# Recognition of a RelE/ParE family toxin by a minibinder

The target was a type II toxin-antitoxin system RelE/ParE family toxin.

Target sequence: MQQRDWLPISILFSDEFRKCLKHLVKKNSKIKADVQPIIDELQTGHFTGDRIPDVGHQVYKVRIKNSSSEKGKRSGYRLIYYVKDFQTVILLTLYSKSDQPDISTAQIKQIIRENEG

Starting binder sequence: MSKEIKIILKALREILKELEEMKNSGKKGGVFLAIRDKDGKLIISISNWGFSPDEAIEKVEKYIKEFEEELKNQ

The two are predicted to dock like this:
């Protein structure tokens, strides 16, 4: 990293992420607490998770624990985010594995287009 | 010194715009800002999950005023 000067990091929600969060909070009242560690890590400039290739943008997928599922962690969440530049991160979508399979690159590109337009 | 203050002010003004748009539109969105100095020390932290932007707006406006005043005293 070449960020030896002051490092402002902002994190914003896309419209899609906001809608997903609103829906999921009804199922998991602790979803904010489950997401918070990712926000904290991103704010240090560490882009955690698995890079998703072939989107045309710096996009990551990170696994999030589901604190409301005390029996198992198989119903965890996936958070998709995109690094717009080294100062700005956009949270793109949030979903439970039980609700849908992995998100496609086409879906990710569409969410980015809608957030930027 | 003046360069750093301008970086801080630019980031604060951008976040204020996001918070104000959230308030005016009624949309509940998240806006978070962390500013760290060259040693990695956290100087400013704004955290808003989007349910009530007014407190975050007040905090950001206070920071802007403080740093604008510091810039004038250069």
């Amino acid at each position: 990293m070449q960020q030896r000067d002051w490092l402002p990091i902002s994190i914003l929600f896309s419209d899609e992420f906001r809608k997903c969060l609103k829906h999921l909070v009804k199922k998991n009242s602790k979803i904010k607490a489950d997401v918070q560690p990712i926000i904290d890590e991103l704010q240090t400039g560490h882009f955690t998770g698995d890079r998703i290739p072939d989107v045309g943008h710096q996009v990551y997928k990170v696994r999030i624990k589901n604190s409301s599922s005390e029996k198992g962690k198989r119903s965890g969440y996936r958070l998709i985010y995109y690094v717009k530049d080294f100062q700005t991160v956009i949270l793109l979508t949030l979903y439970s594995k039980s609700d849908q399979p992995d998100i496609s690159t086409a879906q990710i590109k569409q969410i980015i287009r809608e957030n930027e337009g | 010194m003046s360069k750093e203050i301008k970086i801080i002010l630019k980031a604060l003004r951008e976040i204020l715009k996001e918070l104000e748009e959230m308030k005016n539109s009624g949309k509940k969105g998240g806006v978070f800002l962390a500013i760290r100095d060259k040693d990695g020390k956290l100087i400013i932290s704004i955290s808003n999950w989007g349910f009530s932007p007014d407190e975050a707006i007040e905090k950001v406006e206070k920071y802007i005023k403080e740093f604008e005043e510091e810039l004038k005293n250069q």

Nothing was measured at the bench: all structures and effects on binding are a model's predictions.

## The binder's first strand and its flanks

Round 1 combined K28H, F32A, L33S and I35T, and predicted affinity fell steeply. In the starting binder, loop residue Lys28 made a backbone hydrogen bond to target Arg18. Along the first strand, Phe32 lay against target Ile11, Phe13 and Ile39, Leu33 against Ser10, and Ile35 against Pro8. The variant could not be placed reliably, perhaps because so much nonpolar surface disappeared at once. The starting sequence remained the working design.

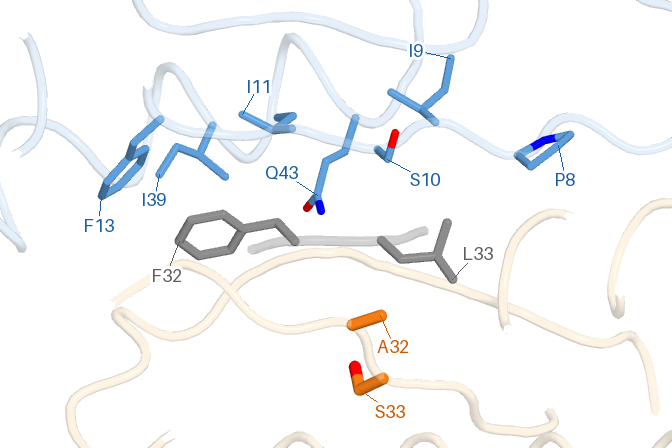
F32A and L33S laid onto the earlier pose near target Ser10, Ile11, Phe13 and Ile39, with old side chains gray, new ones orange and target residues blue. Only one of the repeated predictions is pictured each time, with dashes for its possible hydrogen bonds; the discussion ignores those that don't recur across predictions.

In round 2, V31M and F32H gave a poorer predicted binder. Met31 preserved the strand's contact with target Leu12. The more polar His32 still met target Phe13 and Ile39 and added a backbone hydrogen bond to Gln43, but stopped packing against Ile11. Farther along, binder Arg36 lost its backbone pairing with target Leu7, and binder Asp37 and Ile43 left target Trp6, suggesting that this end had loosened.

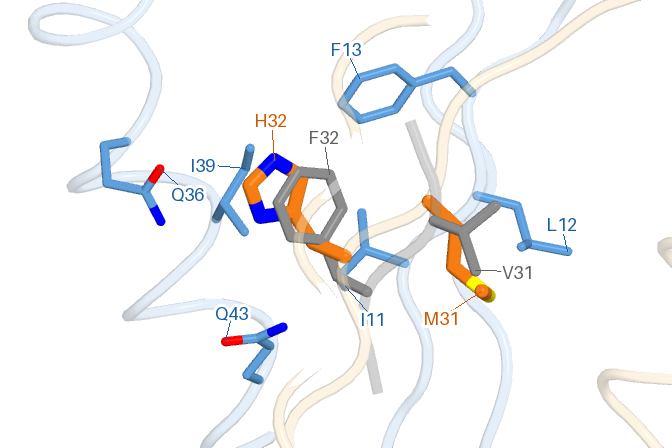
F32H and V31M beside target Ile11, Leu12, Phe13, Ile39 and Gln43.

Round 3 tried I15P, E18S, F32L and F51Y, which were predicted to destabilize the complex. Binder Leu32 retained the phenylalanine's partners, Ser18 traded target Leu12 for a hydrogen bond to Lys84, and loop residue Tyr51 found no lasting partner. Binder Ala34 and Arg36 lost their backbone bonds to the target. Pro15 touched target Ser10, but proline lacks an amide hydrogen and may have distorted the binder's first helix.

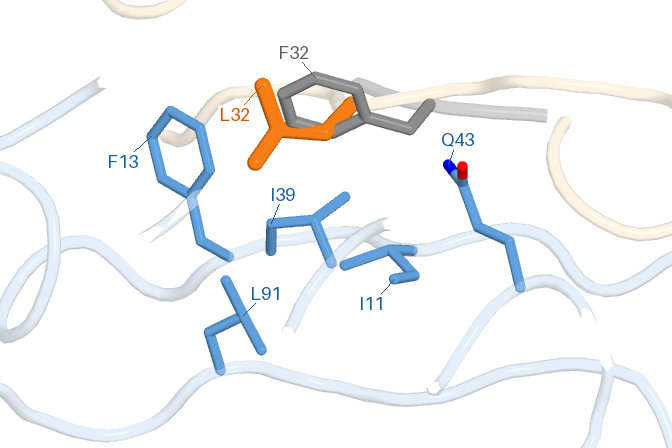
F32L among target Ile11, Phe13, Ile39 and Gln43.

With E18M, K27S, L33I and I35L, round 4 was expected to yield a much weaker binder. No dependable pose emerged. The strand swaps, facing target Ser10 and Pro8, altered only side-chain branching, and Met18 removed a helix charge beside target Leu12. Ser27 could not supply the loop's salt bridge to target Asp15, a plausible cost that was not tested alone.

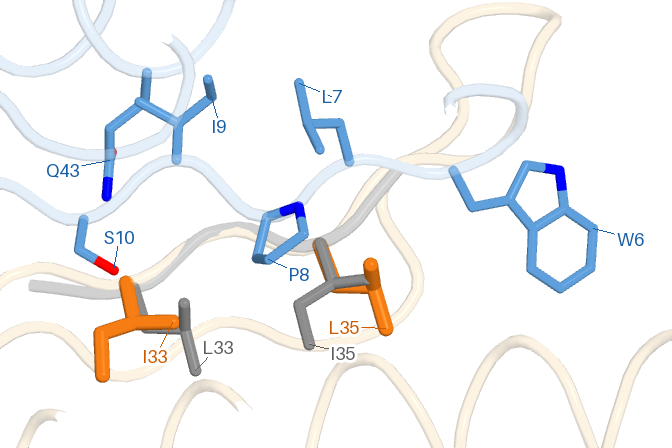
I35L and L33I near target Trp6, Pro8 and Ser10.

Round 5 introduced E4Y, V31F, L33I and I35M, and predicted affinity fell. Binder Tyr4 and Phe31 maintained the contacts with target Trp6 and Leu12, respectively. Ile33 moved from target Ser10 to Pro8, while the flexible Met35 spread across target Trp6, Leu7 and Pro8. Crowding there might explain why binder Ile7 left Pro8 and binder Arg36 lost its backbone pairing.

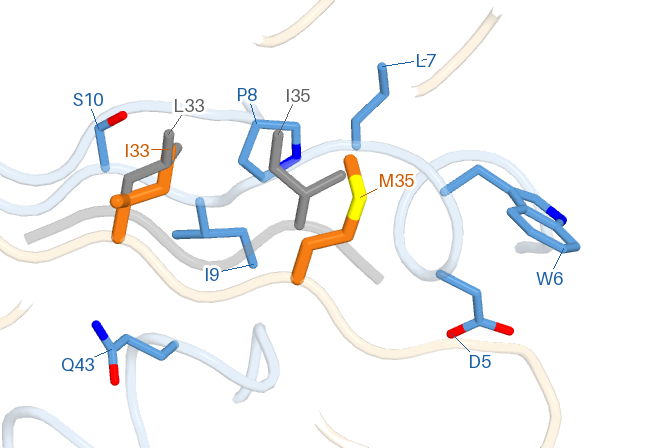
I35M and L33I along the target segment from Asp5 to Ser10.

The swaps of round 6, F32L, L33E, R36M and F51E, were predicted to destabilize the complex severely. The variant had no trustworthy placement. Glu33 put a charge on the strand opposite target Ser10, and Glu51 replaced a loop ring that had only grazed target Lys32. Met36 displaced an arginine that had bonded to the backbone of target Gln43 and rested against Thr44. The combined shift toward negative charge may have suited this surface poorly.

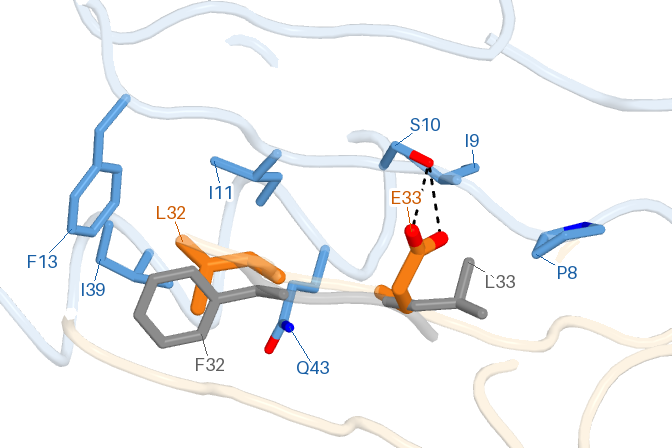
F32L and L33E facing target Ser10, Ile11, Phe13 and Ile39.

## The binder's loops and the patch around target Trp6

Round 7 brought together E4F, I35L, W49Q and F51W, producing a far poorer predicted binder. In the working design, loop residue Trp49 nestled among target Phe13, Leu21, Lys32, Val35 and Ile39 and hydrogen-bonded to Gln36. Glutamine can form hydrogen bonds but offers little to such a greasy hollow. That mismatch was a likely contributor, although the variant's pose was too uncertain to show it.

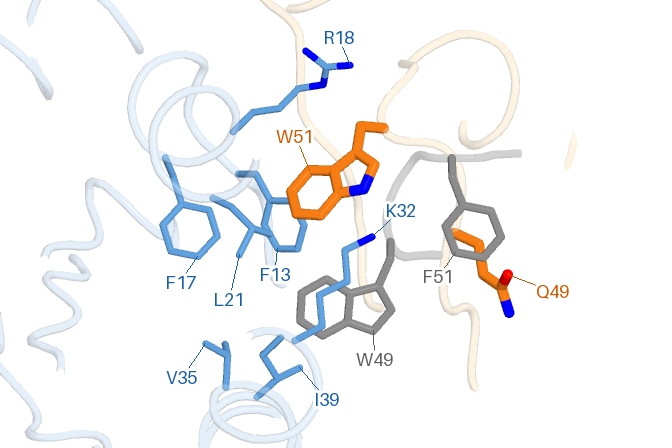
W49Q and F51W with target Phe13, Arg18, Leu21, Lys32 and Ile39.

In round 8, R36L and W49F made predicted affinity fall sharply. The binder's position was again unresolved. Phe49 remained aromatic, but was smaller than tryptophan and lacked the ring NH that could bond to target Gln36. Leu36 likewise had no polar side chain to offer target Gln43, so either swap could have been responsible.

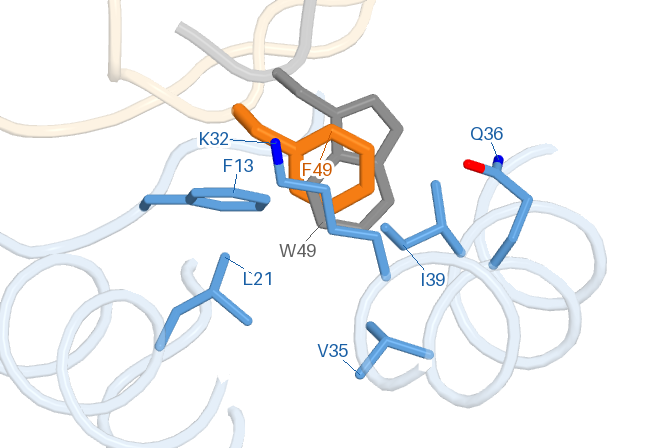
W49F amid target Phe13, Leu21, Val35, Gln36 and Ile39.

Round 9 paired K27M with I35F, and the result was expected to be a much weaker binder. Methionine kept much of the binder lysine's length without its attraction to target Asp15, while phenylalanine brought a rigid ring to the strand position beside target Pro8. Lost charge and excess bulk were both possible causes, with no credible pose to distinguish them.

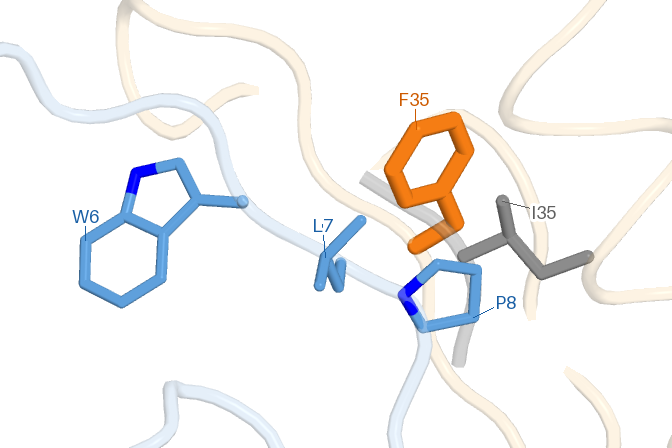
I35F next to target Trp6, Leu7 and Pro8.

E4V and K27G, in round 10, were predicted to destabilize the complex greatly. Binder Glu4 had leaned on target Trp6 from the first helix, and valine is less comfortable in a helix. Gly27 removed the charge facing target Asp15 and probably made the loop floppier. Like the earlier variants lacking Lys27, this one could not be positioned with confidence.

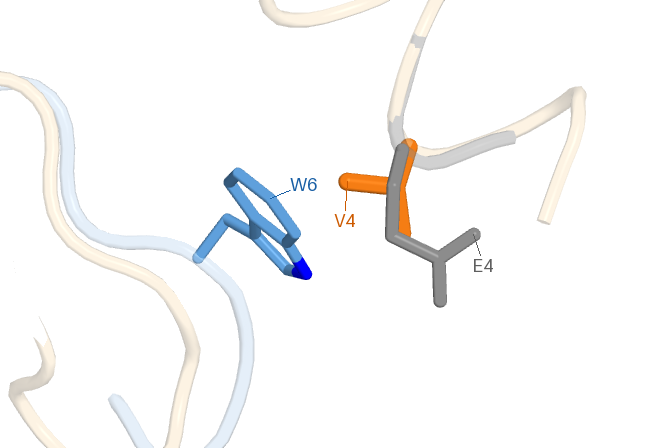
E4V laid onto the earlier design's pose beside target Trp6.

Round 11 tested E4V, L33G, D37N and W49Y and gave a far poorer predicted binder. Its binding mode was undetermined. Binder Glu4 and Asp37 had both touched target Trp6, and glycine at position 33 may have weakened the strand facing target Ser10. Tyr49 offered a ring and a hydrogen-bond donor, though in a different shape from tryptophan, and the accompanying swaps obscured its own effect.

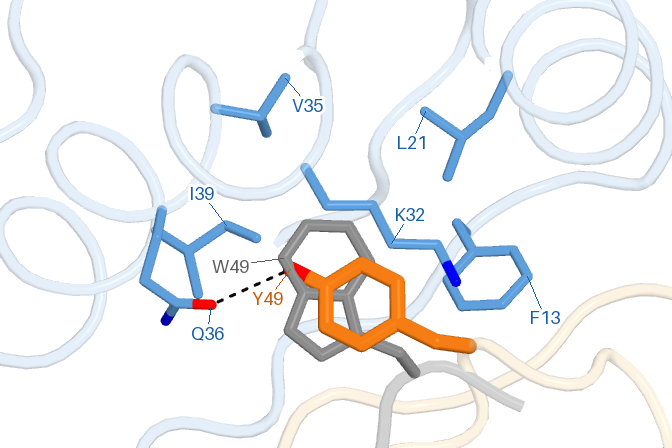
W49Y surrounded by target Phe13, Leu21, Lys32, Gln36 and Ile39.

## The binder's strands and first helix

Round 12 combined V31S and N48D, and predicted affinity rose. Binder Val31 had rested against target Leu12, whereas the smaller, polar Ser31 only brushed target Ile11 and Leu12. Position 48, on the second strand, had no persistent target contact before or after. The contacts did not explain the gain. Both swaps were carried into the working design.

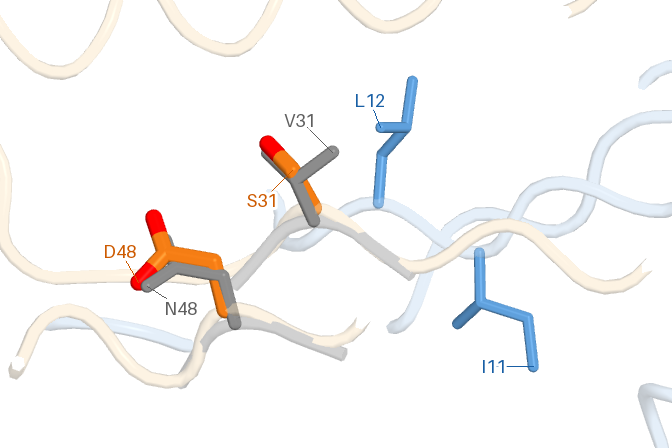
V31S and N48D, shown with target Ile11 and Leu12.

Round 13 tried I7Y, E14Y, F32S and L33H, which were predicted to stabilize the complex. On the strand, Ser32 kept the backbone pairing with target Ile11 and the contact with Phe13, and hydrogen-bonded to target Gln43 through both backbone and side chain. His33 lay against target Ser10 and hydrogen-bonded to it, where the working design's leucine had made only glancing contact. On the helix, Tyr7 reached target Trp6 and Tyr14 covered target Leu7 and Pro8, placing broad rings where there had been little or no contact.

The pose also shifted. Binder Lys10 and Ile15 met target Leu7 and Pro8, respectively, and binder Lys27 bonded to the backbone of target Asn115, while binder Glu4, Ile8 and Glu18 lost their contacts. Polar matching on the strand and aromatic packing on the helix may both have helped. All four swaps joined the working design.

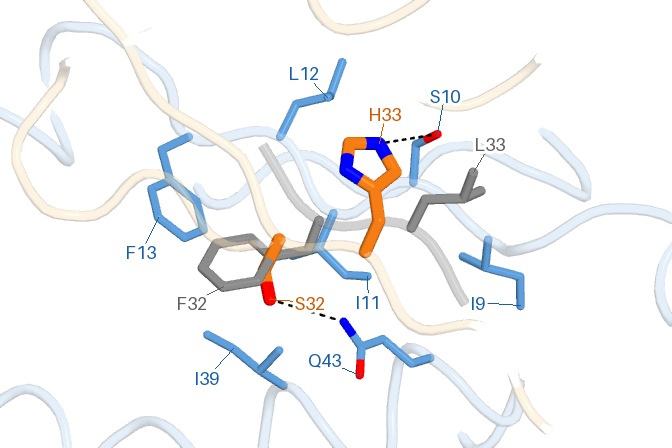
F32S and L33H opposite target Ser10, Ile11, Phe13 and Gln43.

## Around target Arg18 and Gln43

In round 14, K10V, K27D, K28V and A34V yielded what was expected to be a much weaker binder. The three binder lysines had engaged target Leu7, Asn115 and Arg18, respectively, and shorter replacements probably lacked their reach. Asp27 also reversed a charge, while Val34 added bulk to the strand near target Pro8 and Gln43. No reliable pose was available to check these explanations.

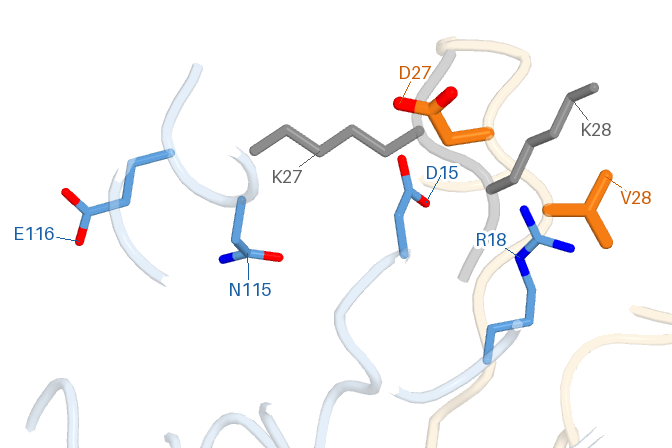
K28V and K27D near target Asp15, Arg18, Asn115 and Glu116.

Round 15 made the swaps G29F, H33N, A34M and W49Q, and predicted affinity fell a long way. Binder Phe29 gained contact with target Ser14 and Asn115, Met34 met target Gln43, and Asn33 preserved the bond to target Ser10. However, Gln49 exchanged the tryptophan's extensive packing for a hydrogen bond to target Lys32. Binder Ser32 also lost its side-chain bond to Gln43, and binder Tyr14 and Ile15 left target Pro8. The added contacts apparently could not offset these losses.

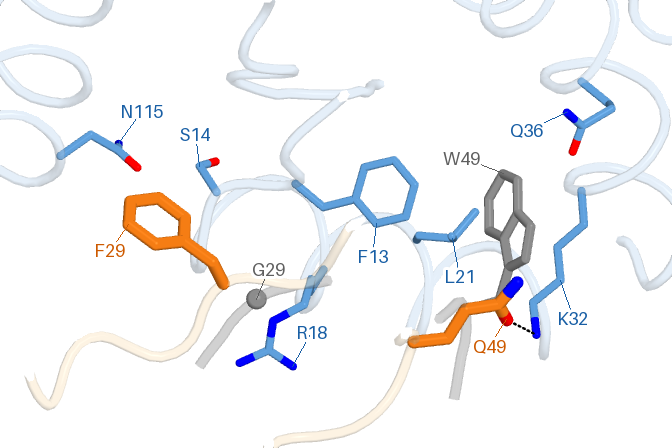
W49Q and G29F with target Phe13, Ser14, Leu21, Lys32 and Asn115.

Y7K, K10E, S32L and F51G made the round 16 variant a far poorer predicted binder. Binder Leu32 restored nonpolar contact with target Ile11 and Ile39 but gave up the hydrogen bonds to Gln43. Glu10 and Gly51 no longer reached target Leu7 and Arg18, respectively, and binder Trp49 slipped from Ile39. A salt bridge from binder Lys7 to target Asp5 and extra packing around target Trp6 did not appear to compensate.

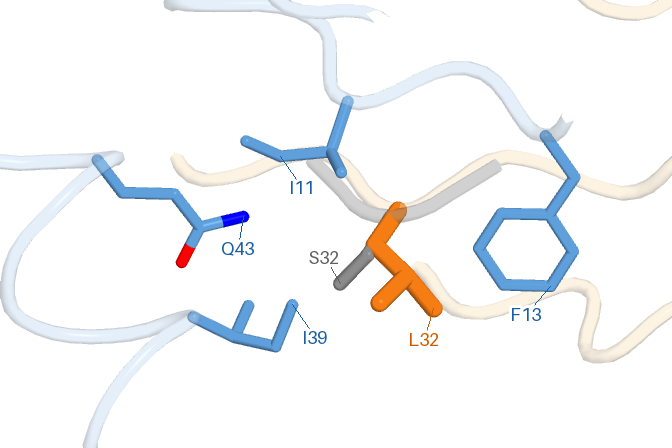
S32L beside target Ile11, Phe13, Ile39 and Gln43.

Round 17 paired R36Y with E70K and was predicted to destabilize the complex. On the strand, Tyr36 retained the arginine's contact with target Thr44 and added Gln43. Position 70, on the second helix, had no lasting target partner in either form. The contacts left the decline unexplained, and neither swap was kept.

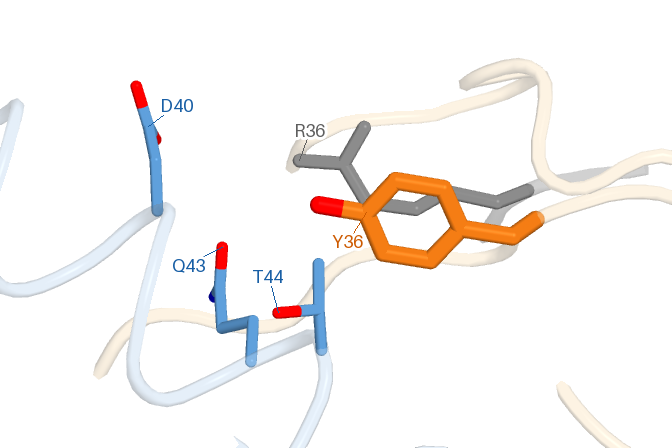
R36Y near target Asp40, Gln43 and Thr44.

## The whole interface

The best design was the one reached in round 13, carrying I7Y, E14Y, V31S, F32S, L33H and N48D. It was a far better predicted binder than the start, with a confidently modelled interface.

Final binder sequence: MSKEIKYILKALRYILKELEEMKNSGKKGGSSHAIRDKDGKLIISISDWGFSPDEAIEKVEKYIKEFEEELKNQ

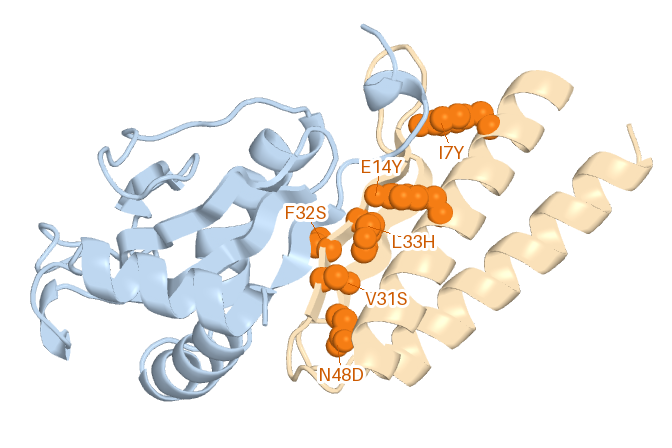
The final complex, with the target pale blue, the binder pale orange and side chains that differ from the start as orange spheres.

No swap was tested alone, so the preferences of individual positions remain inferences. The predictions favored a binder strand paired through Gly30 and Ser32 with the backbone of target Phe13 and Ile11. Its preferred side chains were polar: serine at 31, serine at 32 to bond with target Gln43, and histidine at 33 to bond with target Ser10. Alongside it, they favored a helix covering target Trp6, Leu7 and Pro8 with tyrosines at 7 and 14, supported by binder Lys10, Ala11 and Ile15.

In the binder's loops, the predictions favored tryptophan at 49 against target Phe13, Leu21, Lys32 and Ile39, lysine at 27 near target Asp15 or Asn115, and Lys28 and Phe51 against target Arg18. Every variant that replaced binder Trp49 or Lys27 was expected to be much weaker, and every one that replaced Ile35 or Arg36 also lost predicted affinity. The predictions thus argued against disturbing those residues, and against adding side-chain packing at the expense of the strand's hydrogen bonds.